Tuning a minibinder against a Micrococcaceae excisionase family protein

The starting design is a 78-residue, four-helix minibinder that sits against a mostly helical patch of its target, the putative DNA binding domain of an excisionase family protein from Micrococcaceae. All structures and outcomes here are computed predictions, plausible but untested by experiment.

Target sequence: MDGSKAIDPKEAETVDNYTKPQQRWQNEAMPRFLTLADVAEQLQINSPQAYALVRSGELKAIQVGGRGQWRIEEKMLEQYIEDRYAEASRMIQEAKSKTSQP

Starting binder: EDELEKFFSKLGFELKLRILERFEEDIMEKGNGEALEIFEEALREFEAARKKRKKKSGKDFRKAFLKVLEKVYEALLS

Predicted starting complex, target first:
Amino acid sequence: MDGSKAIDPKEAETVDNYTKPQQRWQNEAMPRFLTLADVAEQLQINSPQAYALVRSGELKAIQVGGRGQWRIEEKMLEQYIEDRYAEASRMIQEAKSKTSQP
Amino acid sequence: EDELEKFFSKLGFELKLRILERFEEDIMEKGNGEALEIFEEALREFEAARKKRKKKSGKDFRKAFLKVLEKVYEALLS
Repeated sequence: MDGSKAIDPKEAETVDNYTKPQQRWQNEAMPRFLTLADVAEQLQINSPQAYALVRSGELKAIQVGGRGQWRIEEKMLEQYIEDRYAEASRMIQEAKSKTSQP
Repeated sequence: EDELEKFFSKLGFELKLRILERFEEDIMEKGNGEALEIFEEALREFEAARKKRKKKSGKDFRKAFLKVLEKVYEALLS
């Protein structure tokens, strides 16, 4: 026990980067909820824009608490992104198909 | 093209990027490697325009984005 001073207190940190997840099932059973600020950051929009998305219903969300704090499940954010892609993809496909019409 | 530009004009940067990444997968599925390289170069320019906020001008950023949209259209229509 003695002589452990200054032996190498800094070298113990070199390989502590691998942290094993304890169980994968815990992540599946506990979906994460985002705040409006989280949504704004992830989509790179401002807070009024994020608020408009939930108020319009384009991004599914719930209000919690007596002050109406917004919470968005991560899967709803992913679904919103996929919906926007699907609409954009449809616009391209429709333009492509209509080149054979008038 | 004009409709697609208007659709995207309402979206923030990250959502644009997420959608473009899905189009990249579509372009890869068509098997046109040259179209994919052209798209990816335009995409890198778009991302670089976002990082260079020296002008903080929306015109340069918008122009880079429209170039990416043009490459999506060309790749998926050909």

Binder helix 1 lays Leu4, Phe7 and Phe8 along the target helix between Arg84 and Ile92. Helix 2 reaches from target Gln42, Leu43 and Gln44 across to target Tyr85, which meets binder Ile19, Arg22, Phe23 and Asp26. Helix 3 offers a hydrogen bond from Arg50 to target Gln44, and helix 4 covers target Ile92, Ala95 and Lys96. Each mutant is built on and compared with the best design so far, called the template. All substitutions are in the binder.

1. F7Y and R22K. Phe7 lies against target Arg84, Glu87, Ala88 and Met91, and Arg22 against target Tyr85. Following these substitutions, the target is predicted to be bound worse than by the template. Tyr7 hydrogen-bonds to target Arg84 and Glu87 but leaves Ala88, while Lys22 forms salt bridges with target Glu78 and Glu82. The new polar contacts may not repay the lost packing, and the starting design stays.

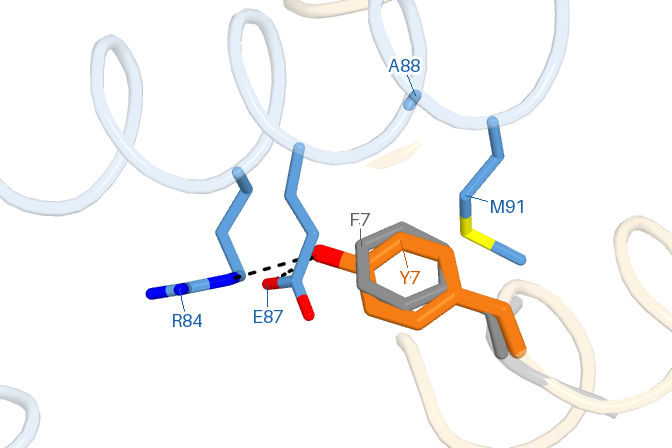
F7Y beside target Arg84, Glu87, Ala88 and Met91, with the old side chain gray, the new one orange and target residues blue. These views use one predicted model apiece and draw its polar contacts as dashes; the discussion ignores those that don't recur across predictions.

2. F8L and K30S. Phe8 rests on target Ala88, and Lys30 sits near the like charge of target Lys96. Within the binder, this pair greatly decreases predicted affinity. The mutant cannot be placed reliably on the target. Removing a repulsion should be harmless, so I suspect the loss of the aromatic ring, though the two are not separated.

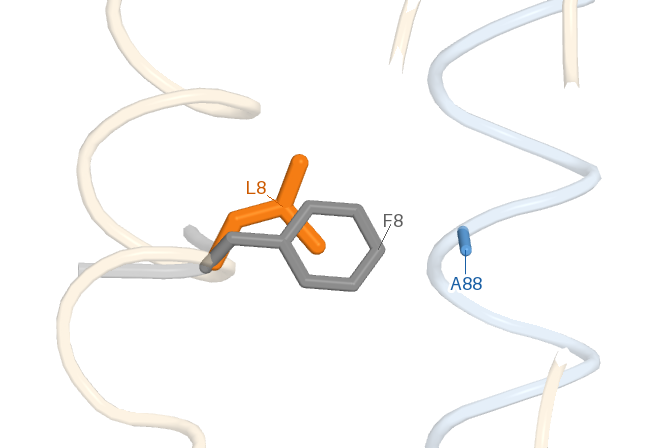
F8L beside target Ala88.

3. L15M and L76R. Leu15 touches target Tyr80, Ile81 and Arg84, while Leu76 touches target Ile92 and makes a backbone hydrogen bond to Lys96. The predicted outcome is a large loss of affinity, with no dependable binding pose. A charged arginine probably suits the nonpolar Ile92 poorly, and the more flexible methionine could add to the cost.

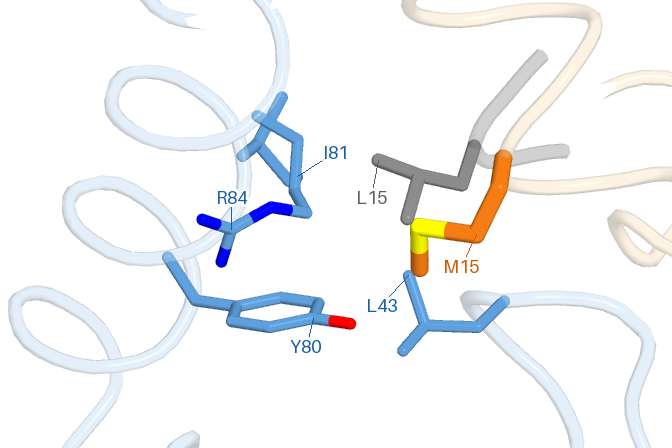
L15M overlaid on the template's pose, with target Leu43, Tyr80, Ile81 and Arg84.

4. E3Q, F7I and D26Y. Glu3 grazes target Met91, Phe7 covers target Arg84, Glu87, Ala88 and Met91, and Asp26 hydrogen-bonds to target Tyr85. After these substitutions, the target is expected to be bound far worse. The new contacts are uncertain. Isoleucine lacks the ring's broad face, and tyrosine may be too large to replace a short hydrogen-bond acceptor.

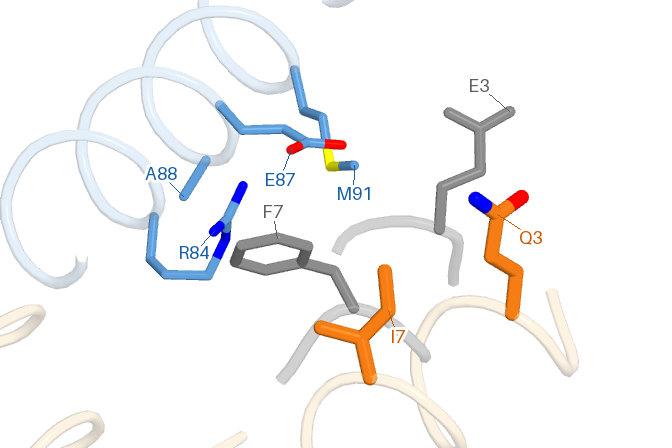
F7I and E3Q overlaid on the template's pose, with target Arg84, Glu87, Ala88 and Met91.

5. F13D, L15A and V72L. Phe13 leans on target Gln44, Leu15 meets target Tyr80, Ile81 and Arg84, and Val72 only just reaches target Ile92. Together, the changes increase the binder's modelled affinity. Leu72 now packs against target Ile92, and binder Leu11 gains contact with target Arg84, while Asp13 and Ala15 merely skim the surface. The longer side chain at 72 may fill a gap while the smaller ones let neighbours settle. All three carry forward in the new template.

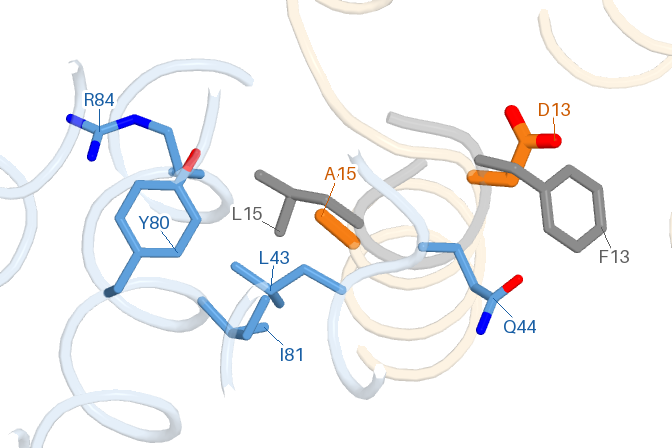
L15A and F13D beside target Leu43, Gln44, Tyr80, Ile81 and Arg84.

6. R50V and L77V. In this template Arg50 only brushes target Gln44, and binder Leu77 rests against target Lys96. The prediction is a large loss of affinity, and no trustworthy pose emerges. Valine is shorter than either residue and a poorer helix former, so the cost could lie in reach or in the binder's own structure.

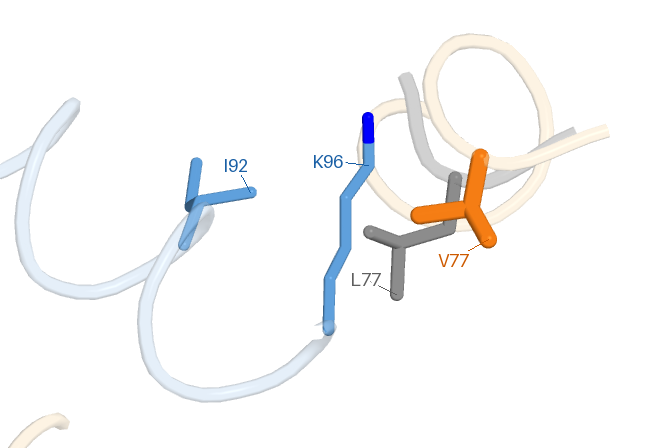
L77V overlaid on the template's pose, with target Ile92 and Lys96.

7. R22K and R50V. Arg22 forms a salt bridge with target Glu82 and lies on Tyr85, while Arg50 lightly touches target Gln44. Following this pair, the target is predicted to be bound far worse. The mutant's placement is unresolved. Sharing R50V with the previous mutant makes that substitution the suspect, although so light a contact does not explain so large a drop.

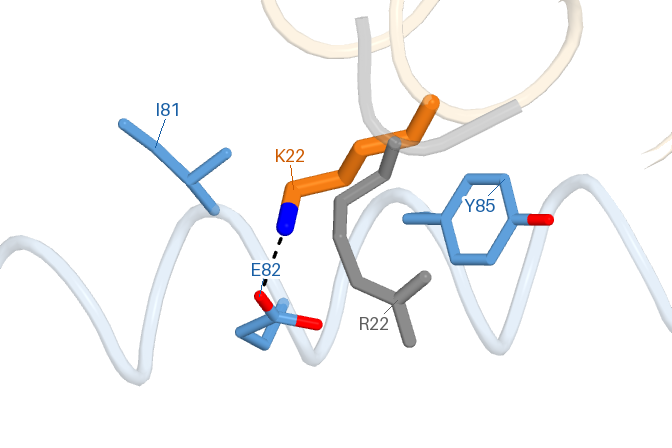
R22K beside target Ile81, Glu82 and Tyr85.

8. E14G and F61L. Glu14 lies across target Gln42, Leu43 and Gln44, and Phe61 has no lasting target contact. Within the binder, these changes increase predicted affinity. Gly14 makes a backbone-to-backbone hydrogen bond with target Leu43, and binder Arg18 gains a hydrogen bond to target Gln42. Leu61 stays off the interface. Removing the side chain at 14 probably lets the backbones approach, though an internal effect of F61L remains possible. Both join the template.

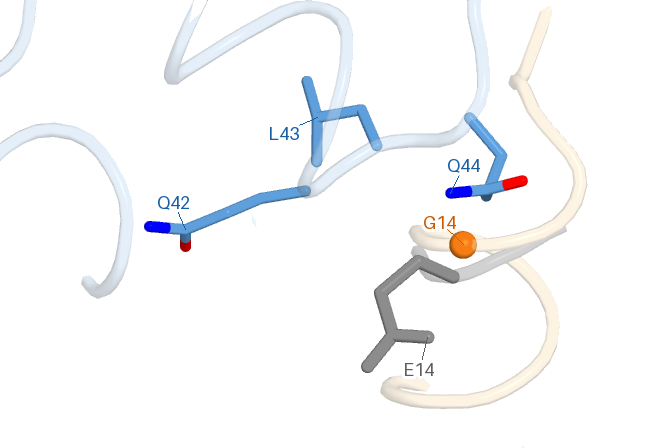
E14G beside target Gln42, Leu43 and Gln44.

9. G14E and R50K. Gly14 holds the backbone bond to target Leu43, and Arg50 grazes target Gln44. The computed outcome is a large loss of affinity. Glu14 touches target Leu43 and Gln44 without that bond, and Lys50 makes no persistent contact. Binder Arg18 also loses its bond to target Gln42, and Asp26 its packing against target Tyr85. This supports the case for glycine, but R50K may share the blame.

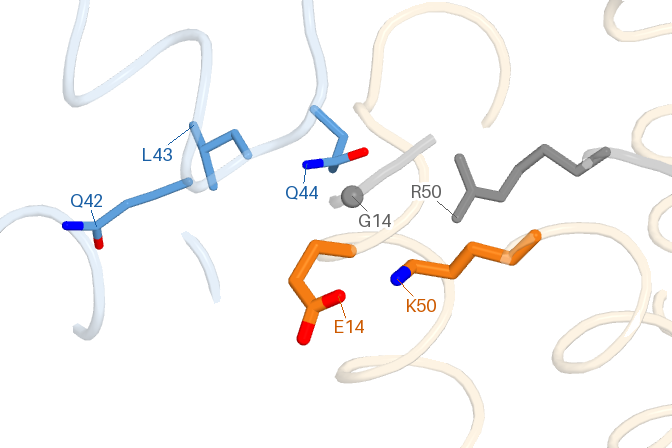
G14E and R50K beside target Gln42, Leu43 and Gln44.

10. A15S, D26F and L77E. Ala15 skims target Leu43 and Ile81, Asp26 packs against and hydrogen-bonds to target Tyr85, and binder Leu77 meets target Lys96. With these substitutions, the target is expected to be bound far worse. There is no reliable complex to inspect. Phenylalanine cannot keep the aspartate's hydrogen bond, and the other changes put polar groups where nonpolar ones sit, so any could contribute.

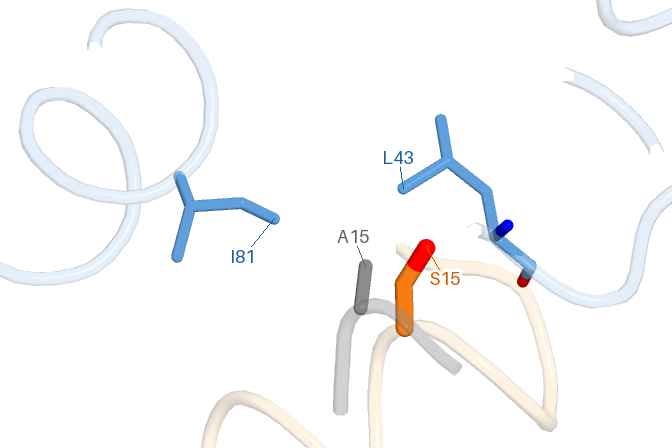
A15S overlaid on the template's pose, with target Leu43 and Ile81.

11. A15L and R22K. Ala15 is in slight contact with target Leu43 and Ile81, while Arg22 pairs with target Glu82 and rests on Tyr85. The changes decrease the binder's predicted affinity. Yet Leu15 packs against target Leu43, Tyr80 and Ile81, and Lys22 keeps the arginine's partners while adding Ile81. The contacts do not explain the loss; perhaps bulk at 15 hinders the close fit of helix 2.

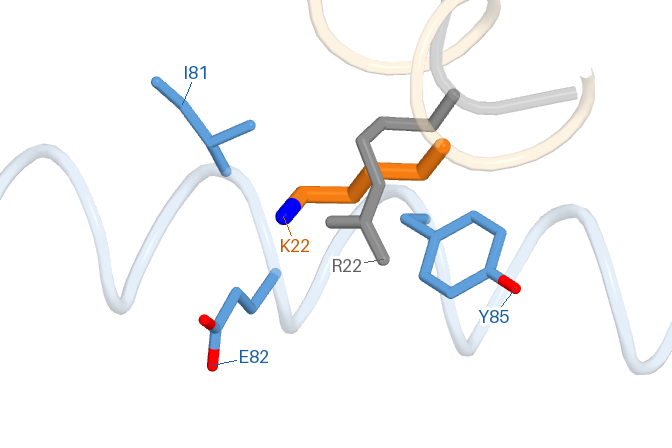
R22K with target Ile81, Glu82 and Tyr85.

12. E3F, G12S and G14F. Glu3 brushes target Met91, Gly12 skims target Leu43, Gln44 and Ile45, and Gly14 bonds to the backbone of target Leu43. The predicted result is a large loss of affinity, without a credible pose. A ring at 14 would probably block the backbone approach, and serine may restrict the loop at 12.

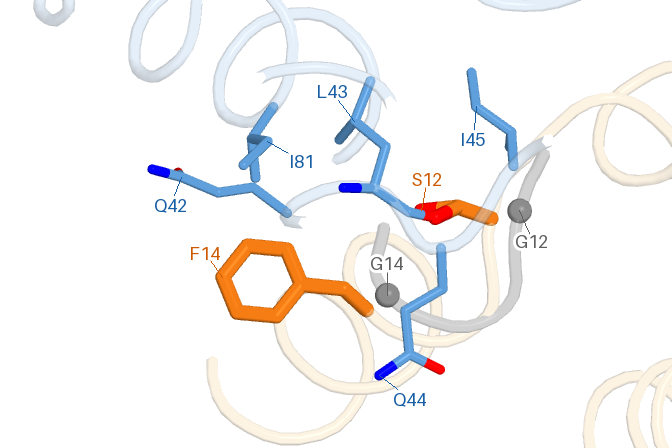
G14F and G12S beside target Gln42, Leu43, Gln44, Ile45 and Ile81.

13. F7M, Y73F and L76I. Phe7 spans target Arg84, Glu87, Ala88 and Met91, Tyr73 touches target Ile92 and Ala95, and Leu76 also meets Ile92. Following these substitutions, the target is predicted to be bound worse. Phe73 and Ile76 keep the same partners, but Met7 retains only target Ala88 and Met91. That narrower coverage is the likeliest cause, even with binder Arg50 regaining its hydrogen bond to target Gln44.

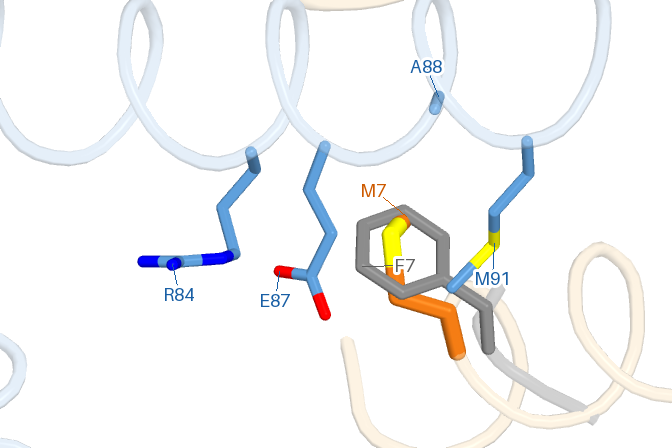
F7M beside target Arg84, Glu87, Ala88 and Met91.

14. E1S and R22K. Glu1 makes no regular target contact, and Arg22 lies against target Glu82 and Tyr85, forming a salt bridge with the former. Within the binder, this pair increases computed affinity. Lys22 bridges to both target Glu78 and Glu82 and packs against Ile81, Glu82 and Tyr85. Ser1 stays free of the target, and binder Asp26 keeps only its hydrogen bond to Tyr85. Better charge pairing plausibly helps, in which case the earlier R22K mutants may suffer from their other substitutions or different templates. E1S could also contribute, and both enter the template.

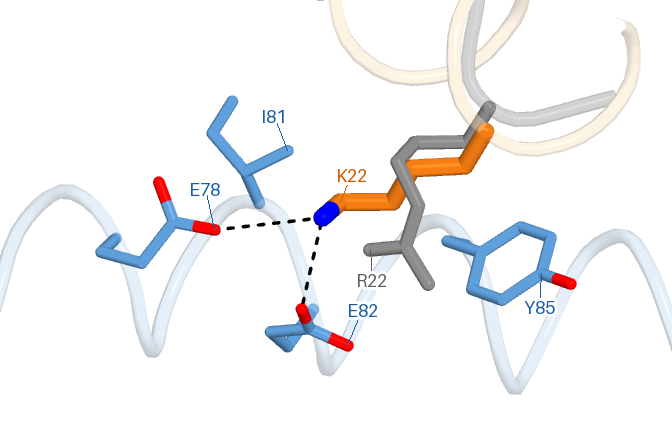
R22K beside target Glu78, Ile81, Glu82 and Tyr85.

15. K22L and F23Y. Lys22 engages target Glu78, Ile81, Glu82 and Tyr85, and Phe23 sits among target Tyr85, Ala88, Ser89 and Ile92. The prediction is a large loss of affinity, with the binding geometry left uncertain. Leucine cannot form salt bridges, and the added hydroxyl at 23 may be hard to accommodate in a largely nonpolar site.

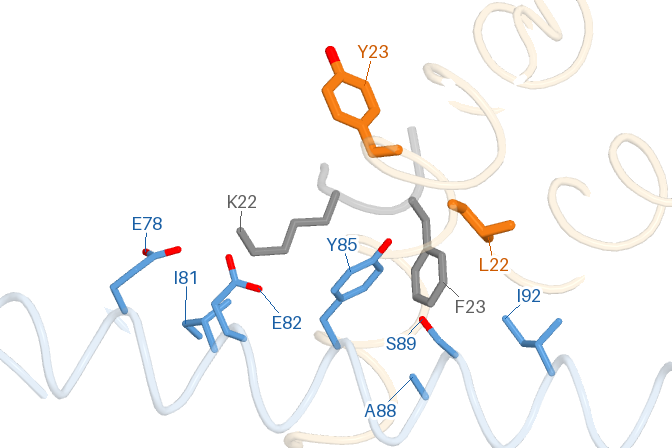
F23Y and K22L overlaid on the template's pose, with target Glu78, Ile81, Glu82, Tyr85, Ala88, Ser89 and Ile92.

16. E3D, R18L and L76Q. Glu3 grazes target Met91, Arg18 hydrogen-bonds to target Gln42 and lies on Ile81, and Leu76 covers target Ile92. After these substitutions, the target is expected to be bound far worse. Asp3 still grazes Met91, and Leu18 keeps Ile81 but loses the hydrogen bond. Gln76 touches Ile92 and adds a backbone hydrogen bond to target Lys96. The lost bond at 18 and a polar amide against Ile92 are both plausible costs.

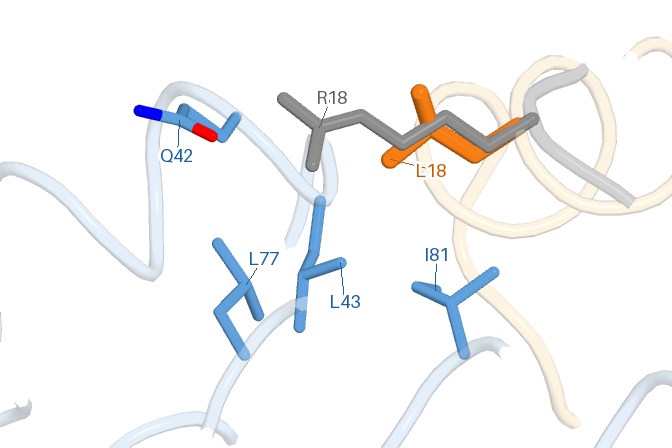
R18L beside target Gln42, Leu43, Leu77 and Ile81.

17. L20F and N32D. Neither Leu20 in helix 2 nor Asn32 in a loop touches the target consistently. The changes leave the binder's predicted affinity about the same. The new residues also stay off the interface, which probably explains the tolerance, although binder Tyr73 loses contact with target Ile92. The template is kept.

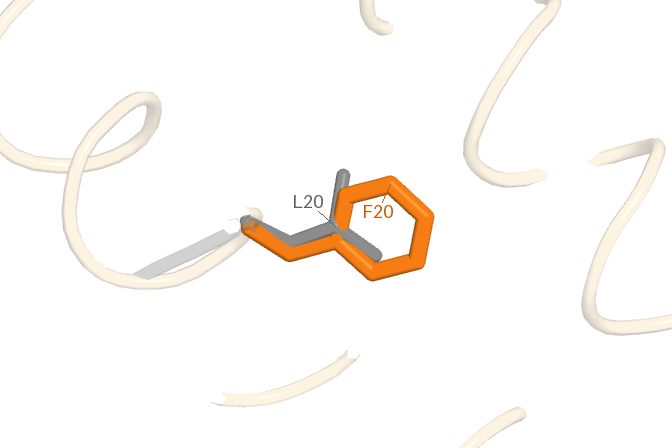
L20F, with no target residue near enough to draw.

18. E47K and L77V. Glu47 in helix 3 has no stable target contact, and binder Leu77 rests on target Lys96. The predicted outcome is essentially no change in affinity. Lys47 finds no partner, and Val77 touches target Ala95 and Lys96. Binder Lys30 comes near target Lys96, and Tyr73 leaves target Ile92. Valine seems acceptable at 77, which points further toward R50V as the problem in mutant 6. Neither substitution is carried forward.

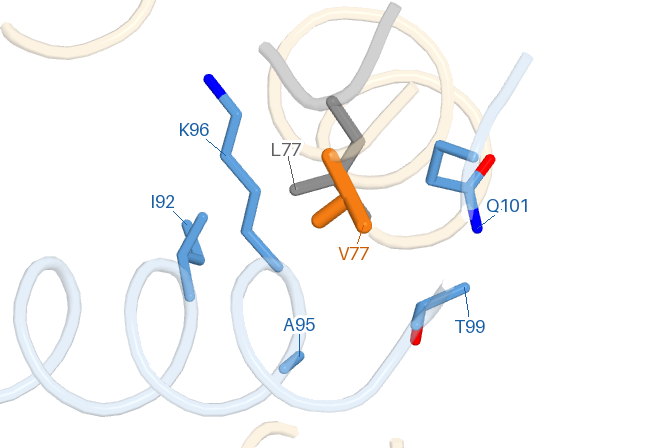
L77V beside target Ile92, Ala95, Lys96, Thr99 and Gln101.

The best design overall is mutant 14, carrying E1S, F13D, E14G, L15A, R22K, F61L and V72L. It is predicted to bind far better than the starting design, and its interface is modelled with confidence.

Final binder: SDELEKFFSKLGDGAKLRILEKFEEDIMEKGNGEALEIFEEALREFEAARKKRKKKSGKDLRKAFLKVLEKLYEALLS

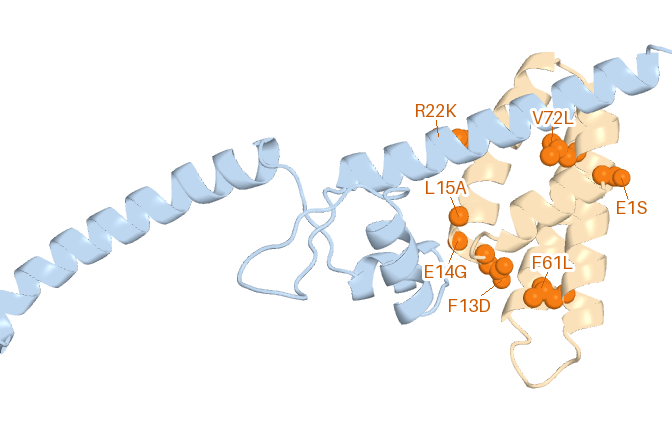
The whole final complex, with the target pale blue, the binder pale orange and side chains that differ from the start as orange spheres.

So what does this target want? The predictions favor nonpolar coverage of its helix from Arg84 to Lys96, supplied by binder Leu4, Phe7, Phe8, Ile19 and Phe23, with Leu72, Tyr73 and Leu76 gathered around target Ile92. Phenylalanine is the safest choice at 7, 8 and 23, and leucine at 76, while 77 appears to accept leucine or valine. Near target Leu43 they favor small residues: glycine at binder position 14 for the backbone hydrogen bond, and alanine at 15. The preferred polar contacts are binder Arg18 with target Gln42, binder Lys22 with target Glu78 and Glu82, and binder Asp26 with target Tyr85.

The predictions argue against bulk at binder positions 14 and 15, aromatic rings at 26, polar side chains at 76, and leucine in place of the basic residues at 18 and 22. They also favor keeping Arg50, despite its slight contact. Every mutant combines substitutions, so treat each single-position preference as an inference.